# Tuning an antibody against SD31, swap by swap

A tryptophan sits on one of our target's strands, in a neighborhood of loops and a short helical stretch. The target is SD31, the G-type lectin S-receptor-like serine/threonine-protein kinase SD3-1 of Arabidopsis thaliana, and the binder is an antibody Fv. Every structure and binding effect here comes from computation, not measurement.

The target segment: EIQLGSKLVVGENTLWVSNNGDFALGFFNPPGLLNRFSIGIWFNSNSIPYDQRKVVWVAGAGVVVSDNSSYFELTRNGELVLFDSLLGVPVWNSKTNRFSVSSALLRDDGNLVLLKDREEIVWQSFG

The starting antibody: VH: QVQLQESGPGLVKPSQTLSLTCSFSGGSISSGGYYVGWIRQPSGKGLEWLAHIYYSGSTSYNPSLKSRLTISKDTSKNQVSLKITSVTAADTAVYFCARDLYDFWSGYSSMDVWGQGTLVTVSS VL: DIQMTQSTSSLSASVGDRVTITCRASQDISNYLSWYQQKPGKAVKLLIYDASNLETGVPSRFSGSGSGTDYTLTISSLQQEDFATYFCQQYDNLPLTFGQGTKLEIK

This is the structural model for those sequences.
Amino acid sequence: EIQLGSKLVVGENTLWVSNNGDFALGFFNPPGLLNRFSIGIWFNSNSIPYDQRKVVWVAGAGVVVSDNSSYFELTRNGELVLFDSLLGVPVWNSKTNRFSVSSALLRDDGNLVLLKDREEIVWQSFG
Amino acid sequence: QVQLQESGPGLVKPSQTLSLTCSFSGGSISSGGYYVGWIRQPSGKGLEWLAHIYYSGSTSYNPSLKSRLTISKDTSKNQVSLKITSVTAADTAVYFCARDLYDFWSGYSSMDVWGQGTLVTVSS
Amino acid sequence: DIQMTQSTSSLSASVGDRVTITCRASQDISNYLSWYQQKPGKAVKLLIYDASNLETGVPSRFSGSGSGTDYTLTISSLQQEDFATYFCQQYDNLPLTFGQGTKLEIK
Repeated sequence: EIQLGSKLVVGENTLWVSNNGDFALGFFNPPGLLNRFSIGIWFNSNSIPYDQRKVVWVAGAGVVVSDNSSYFELTRNGELVLFDSLLGVPVWNSKTNRFSVSSALLRDDGNLVLLKDREEIVWQSFG
Repeated sequence: QVQLQESGPGLVKPSQTLSLTCSFSGGSISSGGYYVGWIRQPSGKGLEWLAHIYYSGSTSYNPSLKSRLTISKDTSKNQVSLKITSVTAADTAVYFCARDLYDFWSGYSSMDVWGQGTLVTVSS
Repeated sequence: DIQMTQSTSSLSASVGDRVTITCRASQDISNYLSWYQQKPGKAVKLLIYDASNLETGVPSRFSGSGSGTDYTLTISSLQQEDFATYFCQQYDNLPLTFGQGTKLEIK
């Protein structure tokens, strides 16, 4: 389970992973872009090279951030926020600051969900 | 209830550095989803946005003044500070801090909480 | 930079009047616009966000409308306490910019 305040930062090579390990969420370079990064979910297999992974969901339909200090955060207000540190603005968020989110979960089916009371889905990536 | 209060020197001589502080009560600057920004208003003039800082520490500056501005935060004191170097009479204004809820995708409020402002006069 | 223009700098009206204040952006800002009220000696007050949404605690006589580059703030029945300066502000892009303000004077 992903706790409020959890953060992924471009350049730190960290991932949010489903409980069974089958799916990962992290930063990637979209094809043909240098020093631009998106947040995506992909099938997480040791047999698939990183550059050949198939991204099944991308935050904000492919918005990008521009440097190594940019980040993706589950804020203490319960929002997922993709922040571009060079521009100094969020480029995407889940719009869930009023949904009473207690945590997030990357499910074993690859669906990223935001939970109220650790059980009720109030937002999902496949929605 | 979140409340903001500016404090500053009142009078500053030309070429000196102006230092301003925004103090929070009824809430924390470490709470996510908010910027704290500085806005100024010269007498009888409009509002000019100067800078903001996100709760993570990320900053942005008005390009017209960015070489002279530094915004920072002190979470242990629940304060945000602005410094303006090499001041001139053109920097005489009322200075406001404001909390800014910034949401690209929905209709949340822009600057929903403001301080009352502090007058800074730059005079020799 | 996105320039915000309030063409009227001062407006006089009587209690009970319907008042409209206009604001024009130098480019389409997709309803990313707020209206603020400023009174001497008081904190600036948010009235309207996203062009048309009334902030909590603001009287229902205030409303916002518009789209693209042209936006309006309407006060449907002016009250004595509505004497103030009104500013629009865009938040579509940095730097954040404000209109010059419209001072509403009550006869």

HC and LC mark the antibody's heavy and light chains, each numbered sequentially rather than by an antibody convention. Each mutant is built on the best design so far. At first that is the starting antibody, which has no reliable pose on SD31.

## HC G32S + LC L94Y

These swaps give CDR-H1 a serine and CDR-L3 a tyrosine. Without a pose, neither old residue has assignable contacts. Scoring the pair suggests equally poor binding, and both are dropped.

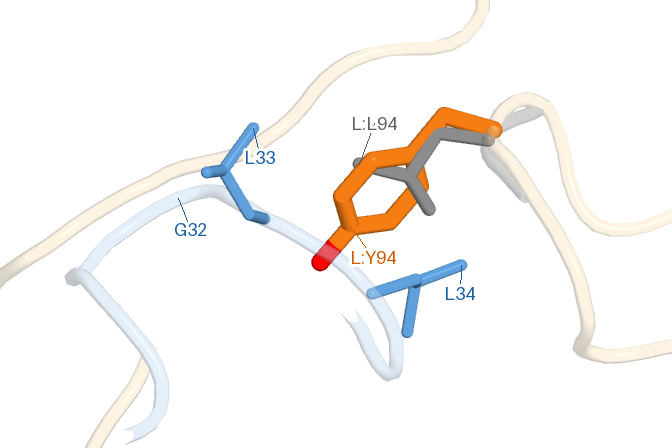
LC L94Y near target G32, L33 and L34, with the old binder laid onto the new pose (old side chain gray, new orange, target blue). Only one of the repeated predictions is pictured each time, with dashes for its possible hydrogen bonds; the text counts only contacts that most of the models share.

## LC L94I

Here the same unplaced leucine becomes its isomer, isoleucine. Computationally, the mutant binds as poorly as the start. Moving a methyl group yields no dependable pose, and leucine stays.

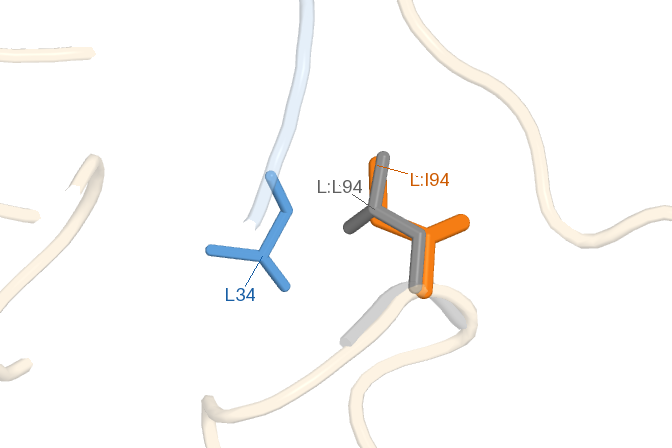
LC L94I beside target L34, with the old binder overlaid on the new pose.

## HC F104W + LC D92N

A CDR-H3 ring grows and CDR-L3 loses a negative charge, both at positions without known partners. Benchmarked against the start, this mutant ranks equally low for predicted binding. Neither swap is kept.

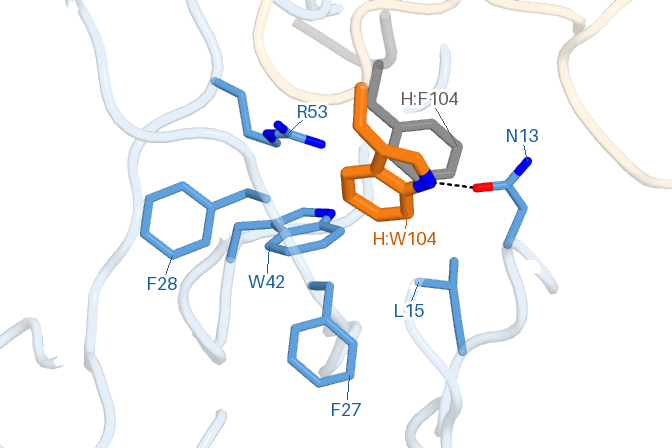
HC F104W overlaid in the new pose, near target L15, F28 and W42.

## HC S60N + HC W105F + HC S106R

CDR-H2 gains an amide, while CDR-H3 gets a smaller ring and a positive charge. The old residues have no trustworthy contacts. Scoring suggests unchanged, poor binding, so the start remains in place.

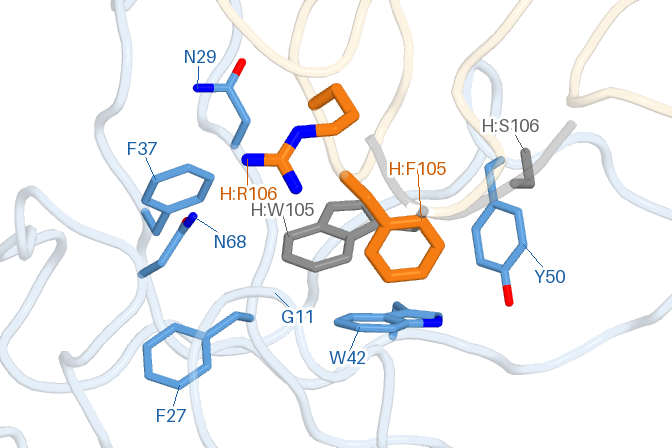
HC W105F + HC S106R overlaid in the new pose, near target F37, W42, Y50 and N68.

## HC S58I + HC F104W + HC W105F

A CDR-H2 serine turns hydrophobic, and two neighboring CDR-H3 aromatics, also unplaced, trade positions. Computationally, binding is as poor as before. The antibody finds no convincing position, and the swaps are discarded.

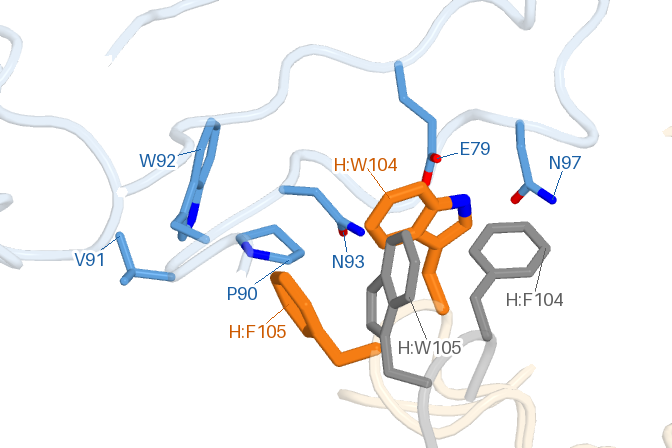
HC F104W + HC W105F overlaid in the new pose, near target P90, V91 and W92.

## HC G32R + HC S58Y + HC S106R + LC L94Y

Two arginines and two tyrosines replace smaller residues with no established partners, across four loops. Against the start, the mutant ranks equally poorly for predicted binding, and its pose is still uncertain. It is nevertheless carried forward as the best design so far, without evidence of a real gain.

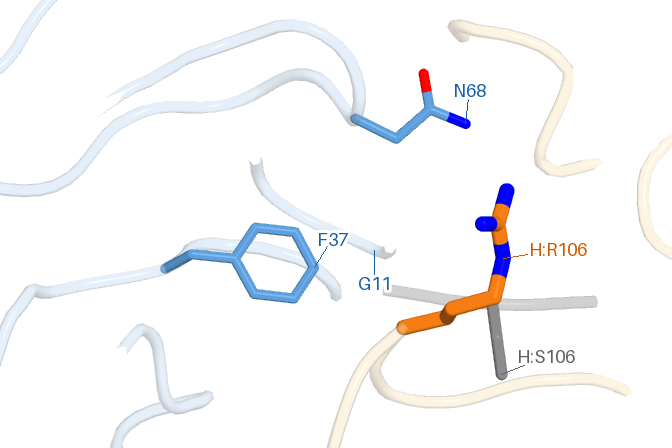
HC S106R overlaid in the new pose, near target G11, F37 and N68.

## HC Y102S

This swap trims a CDR-H3 tyrosine, its contacts unknown, to a small polar side chain. Scoring suggests binding stays just as poor, and tyrosine is retained. Comparing two designs that lack a reliable pose says little about the ring's value.

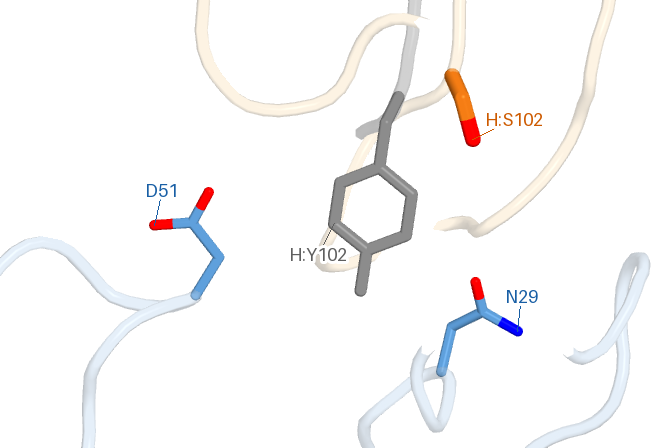
HC Y102S with target N29 and D51.

## HC L101R + HC F104W + HC W105F

The aromatic exchange returns, now alongside an arginine in CDR-H3. None of the outgoing residues has a defined partner. Computationally, this mutant binds far better than the best design so far, and all three swaps carry forward.

HC W104 nestles against target F28, W42, Y50, D51 and V55, and its backbone hydrogen-bonds to that of target N29. HC F105 lies against target L15, W42 and Y50. HC R101 makes no lasting contact.

Covering this largely hydrophobic patch with two rings plausibly drives the gain. Yet the same pair brought no predicted benefit alongside HC S58I, so it seems to depend on context, perhaps HC R101 shaping the loop or support from the inherited swaps.

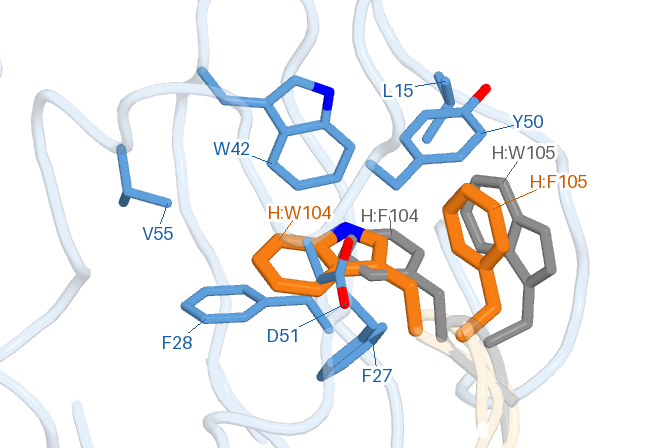
HC F104W + HC W105F among target L15, F28, W42, Y50, D51 and V55.

## HC R32S + HC D100V + HC S110A + LC D92N

HC R32 rests on target P49, while HC D100 and HC S110 in CDR-H3 have no persistent partners. LC D92 makes a salt bridge and a backbone hydrogen bond with target R36. Benchmarked against the best design so far, the mutant ranks higher for predicted binding and replaces it.

HC S32 still reaches target P49, and LC N92 keeps the backbone bond but loses the salt bridge. These contacts don't explain the gain, and no single swap can claim it.

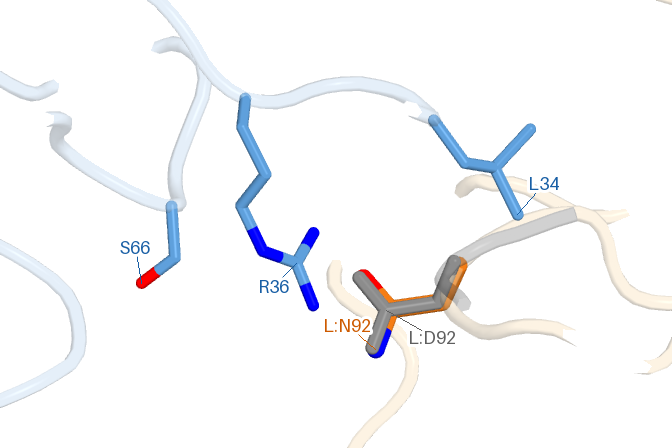
LC D92N with target L34, R36 and S66.

## HC G33N

This CDR-H1 glycine, which has no steady hold on the target, gains an amide side chain. Scoring suggests roughly unchanged binding, so glycine stays.

The asparagine finds no partner either, but other contacts shift. Hydrogen bonds form from HC S32 to target D51 and from LC Y32 to target N35, and HC Y55 meets target Q52. Meanwhile, heavy-chain contacts with target P49, P31 and G11 drop away. The changes may simply cancel.

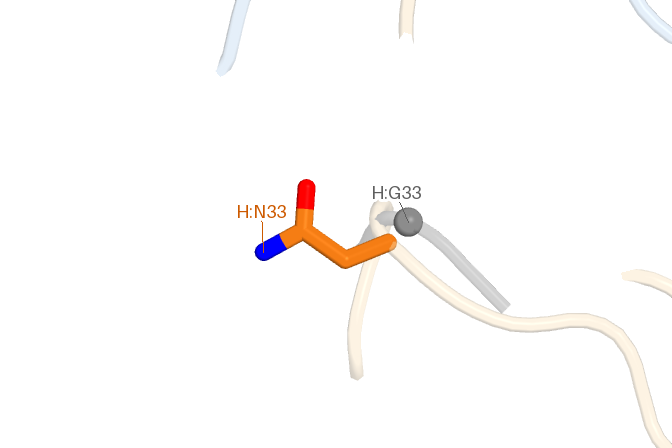
HC G33N, with no target residue close enough to draw.

## HC S31T

Another CDR-H1 residue without a stable target contact acquires a methyl group. Computationally, the mutant binds more favorably than the best design so far, and the swap is kept.

HC T31 also stays out of steady contact. Elsewhere, HC R106 trades a hydrogen bond to the target G11 backbone for a salt bridge with target D67. LC N92 hydrogen-bonds to target N35 as the backbones of HC Y108 and LC Y91 release it, and LC Y94 bonds to the target G32 backbone. The benefit looks indirect: branched threonine may bias the loop's shape and adjust how the antibody sits.

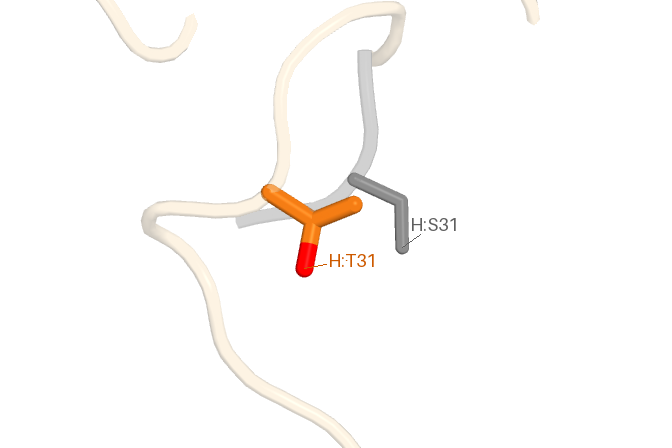
HC S31T, with no target residue within drawing range.

## HC Y58I + HC S60N + HC S109T

In CDR-H2, HC Y58 leans on target P31 and HC S60 only grazes target G32. HC S109 in CDR-H3 has no regular partner. Against the best design so far, this mutant ranks slightly higher for predicted binding and is adopted.

HC I58 keeps the proline contact, while HC N60 presses against target G32 and hydrogen-bonds to its backbone. HC T109 remains unengaged, and HC Y55 loses a hydrogen bond to target D51. Asparagine's longer reach could account for the small gain, though it is not isolated here.

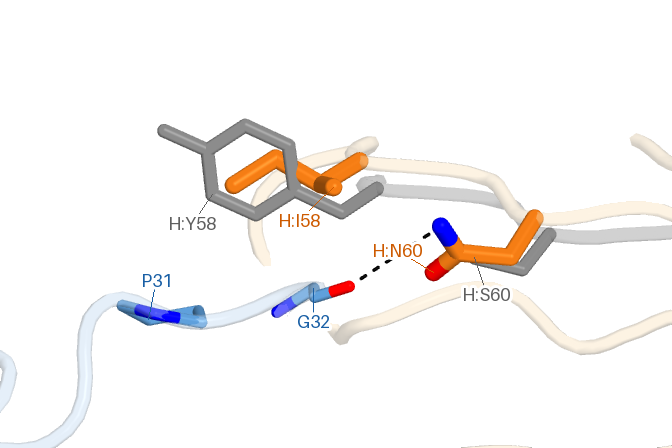
HC Y58I + HC S60N beside target P31 and G32.

## HC Y54F + HC F105M

HC Y54 in CDR-H2 touches target P31 and hydrogen-bonds to target D51. HC F105 now covers target N13, L15, W42 and Y50. Scoring the two swaps suggests poorer binding, and neither is kept.

HC F54 touches target P31 and Y50 but has no hydroxyl for the aspartate. HC M105 keeps target N13 and L15 while losing W42 and Y50. HC S32 and HC G33 also lose hydrogen bonds to target D51, despite some new packing nearby. Either the lost ring contacts or the weakened polar network could be responsible.

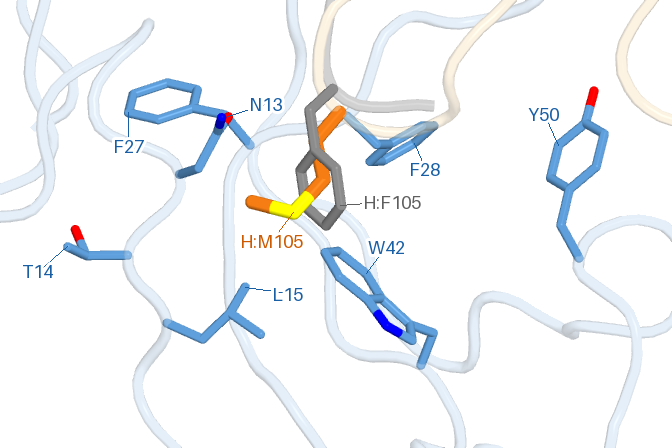
HC F105M near target N13, L15, W42 and Y50.

## HC Y55R + HC R106H

HC Y55 in CDR-H2 rests against target D51, and HC R106 pairs with target D67. Computationally, the mutant binds comparably to the best design so far, which stays.

HC R55 forms a salt bridge with target D51 and contacts target Q52, while HC H106 merely brushes target N29, F37 and D67. HC S32 shifts its packing from target Q52 to P49. One salt bridge gained may offset one lost.

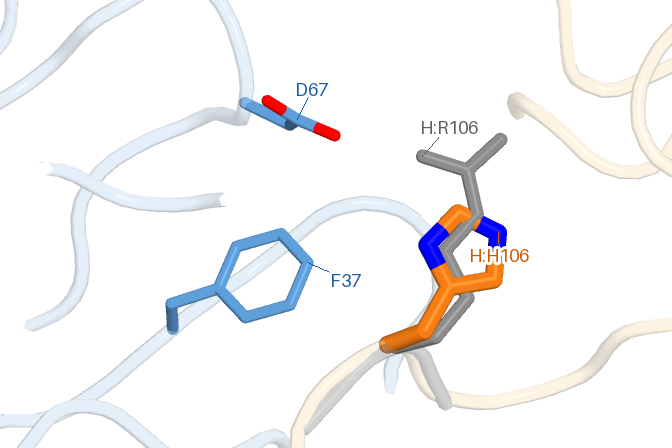
HC R106H with target F37 and D67.

## The final design

The overall best is the mutant that added HC Y58I + HC S60N + HC S109T. It has a confidently modelled interface and is predicted to bind far better than the start. In all, its HC carries S31T + G32S + S58I + S60N + D100V + L101R + F104W + W105F + S106R + S109T + S110A, and its LC carries D92N + L94Y.

The final sequence: VH: QVQLQESGPGLVKPSQTLSLTCSFSGGSISTSGYYVGWIRQPSGKGLEWLAHIYYSGITNYNPSLKSRLTISKDTSKNQVSLKITSVTAADTAVYFCARVRYDWFRGYTAMDVWGQGTLVTVSS VL: DIQMTQSTSSLSASVGDRVTITCRASQDISNYLSWYQQKPGKAVKLLIYDASNLETGVPSRFSGSGSGTDYTLTISSLQQEDFATYFCQQYNNYPLTFGQGTKLEIK

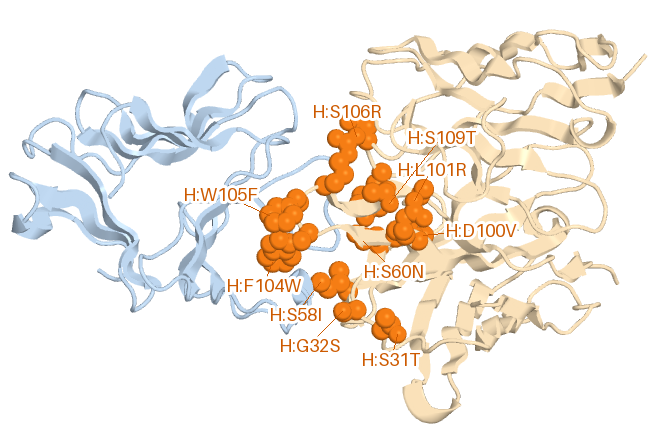
The final complex, with the target pale blue, the antibody pale orange and side chains that differ from the start as orange spheres.

## What SD31 wants from a binder

The predictions favor rings over the patch around target W42 and Y50: tryptophan at HC 104 and phenylalanine at HC 105. That pair appears to need suitable surroundings, and even a residue without direct contacts, such as HC T31, can matter.

Along the target loop from P31 to N35, the favored design combines packing from HC Y102, HC I58 and HC Y108 with hydrogen bonds from HC Y35, HC N60, LC N92 and LC Y94. The target's aspartates get polar partners: the HC S32 and HC Y54 hydroxyls for D51, and HC R106 and LC Y32 for D67.

The predictions argue against removing the HC 54 hydroxyl and the HC 105 ring together. They also give little reason to chase salt bridges alone, since computed binding improves in a mutant that loses the one to target R36.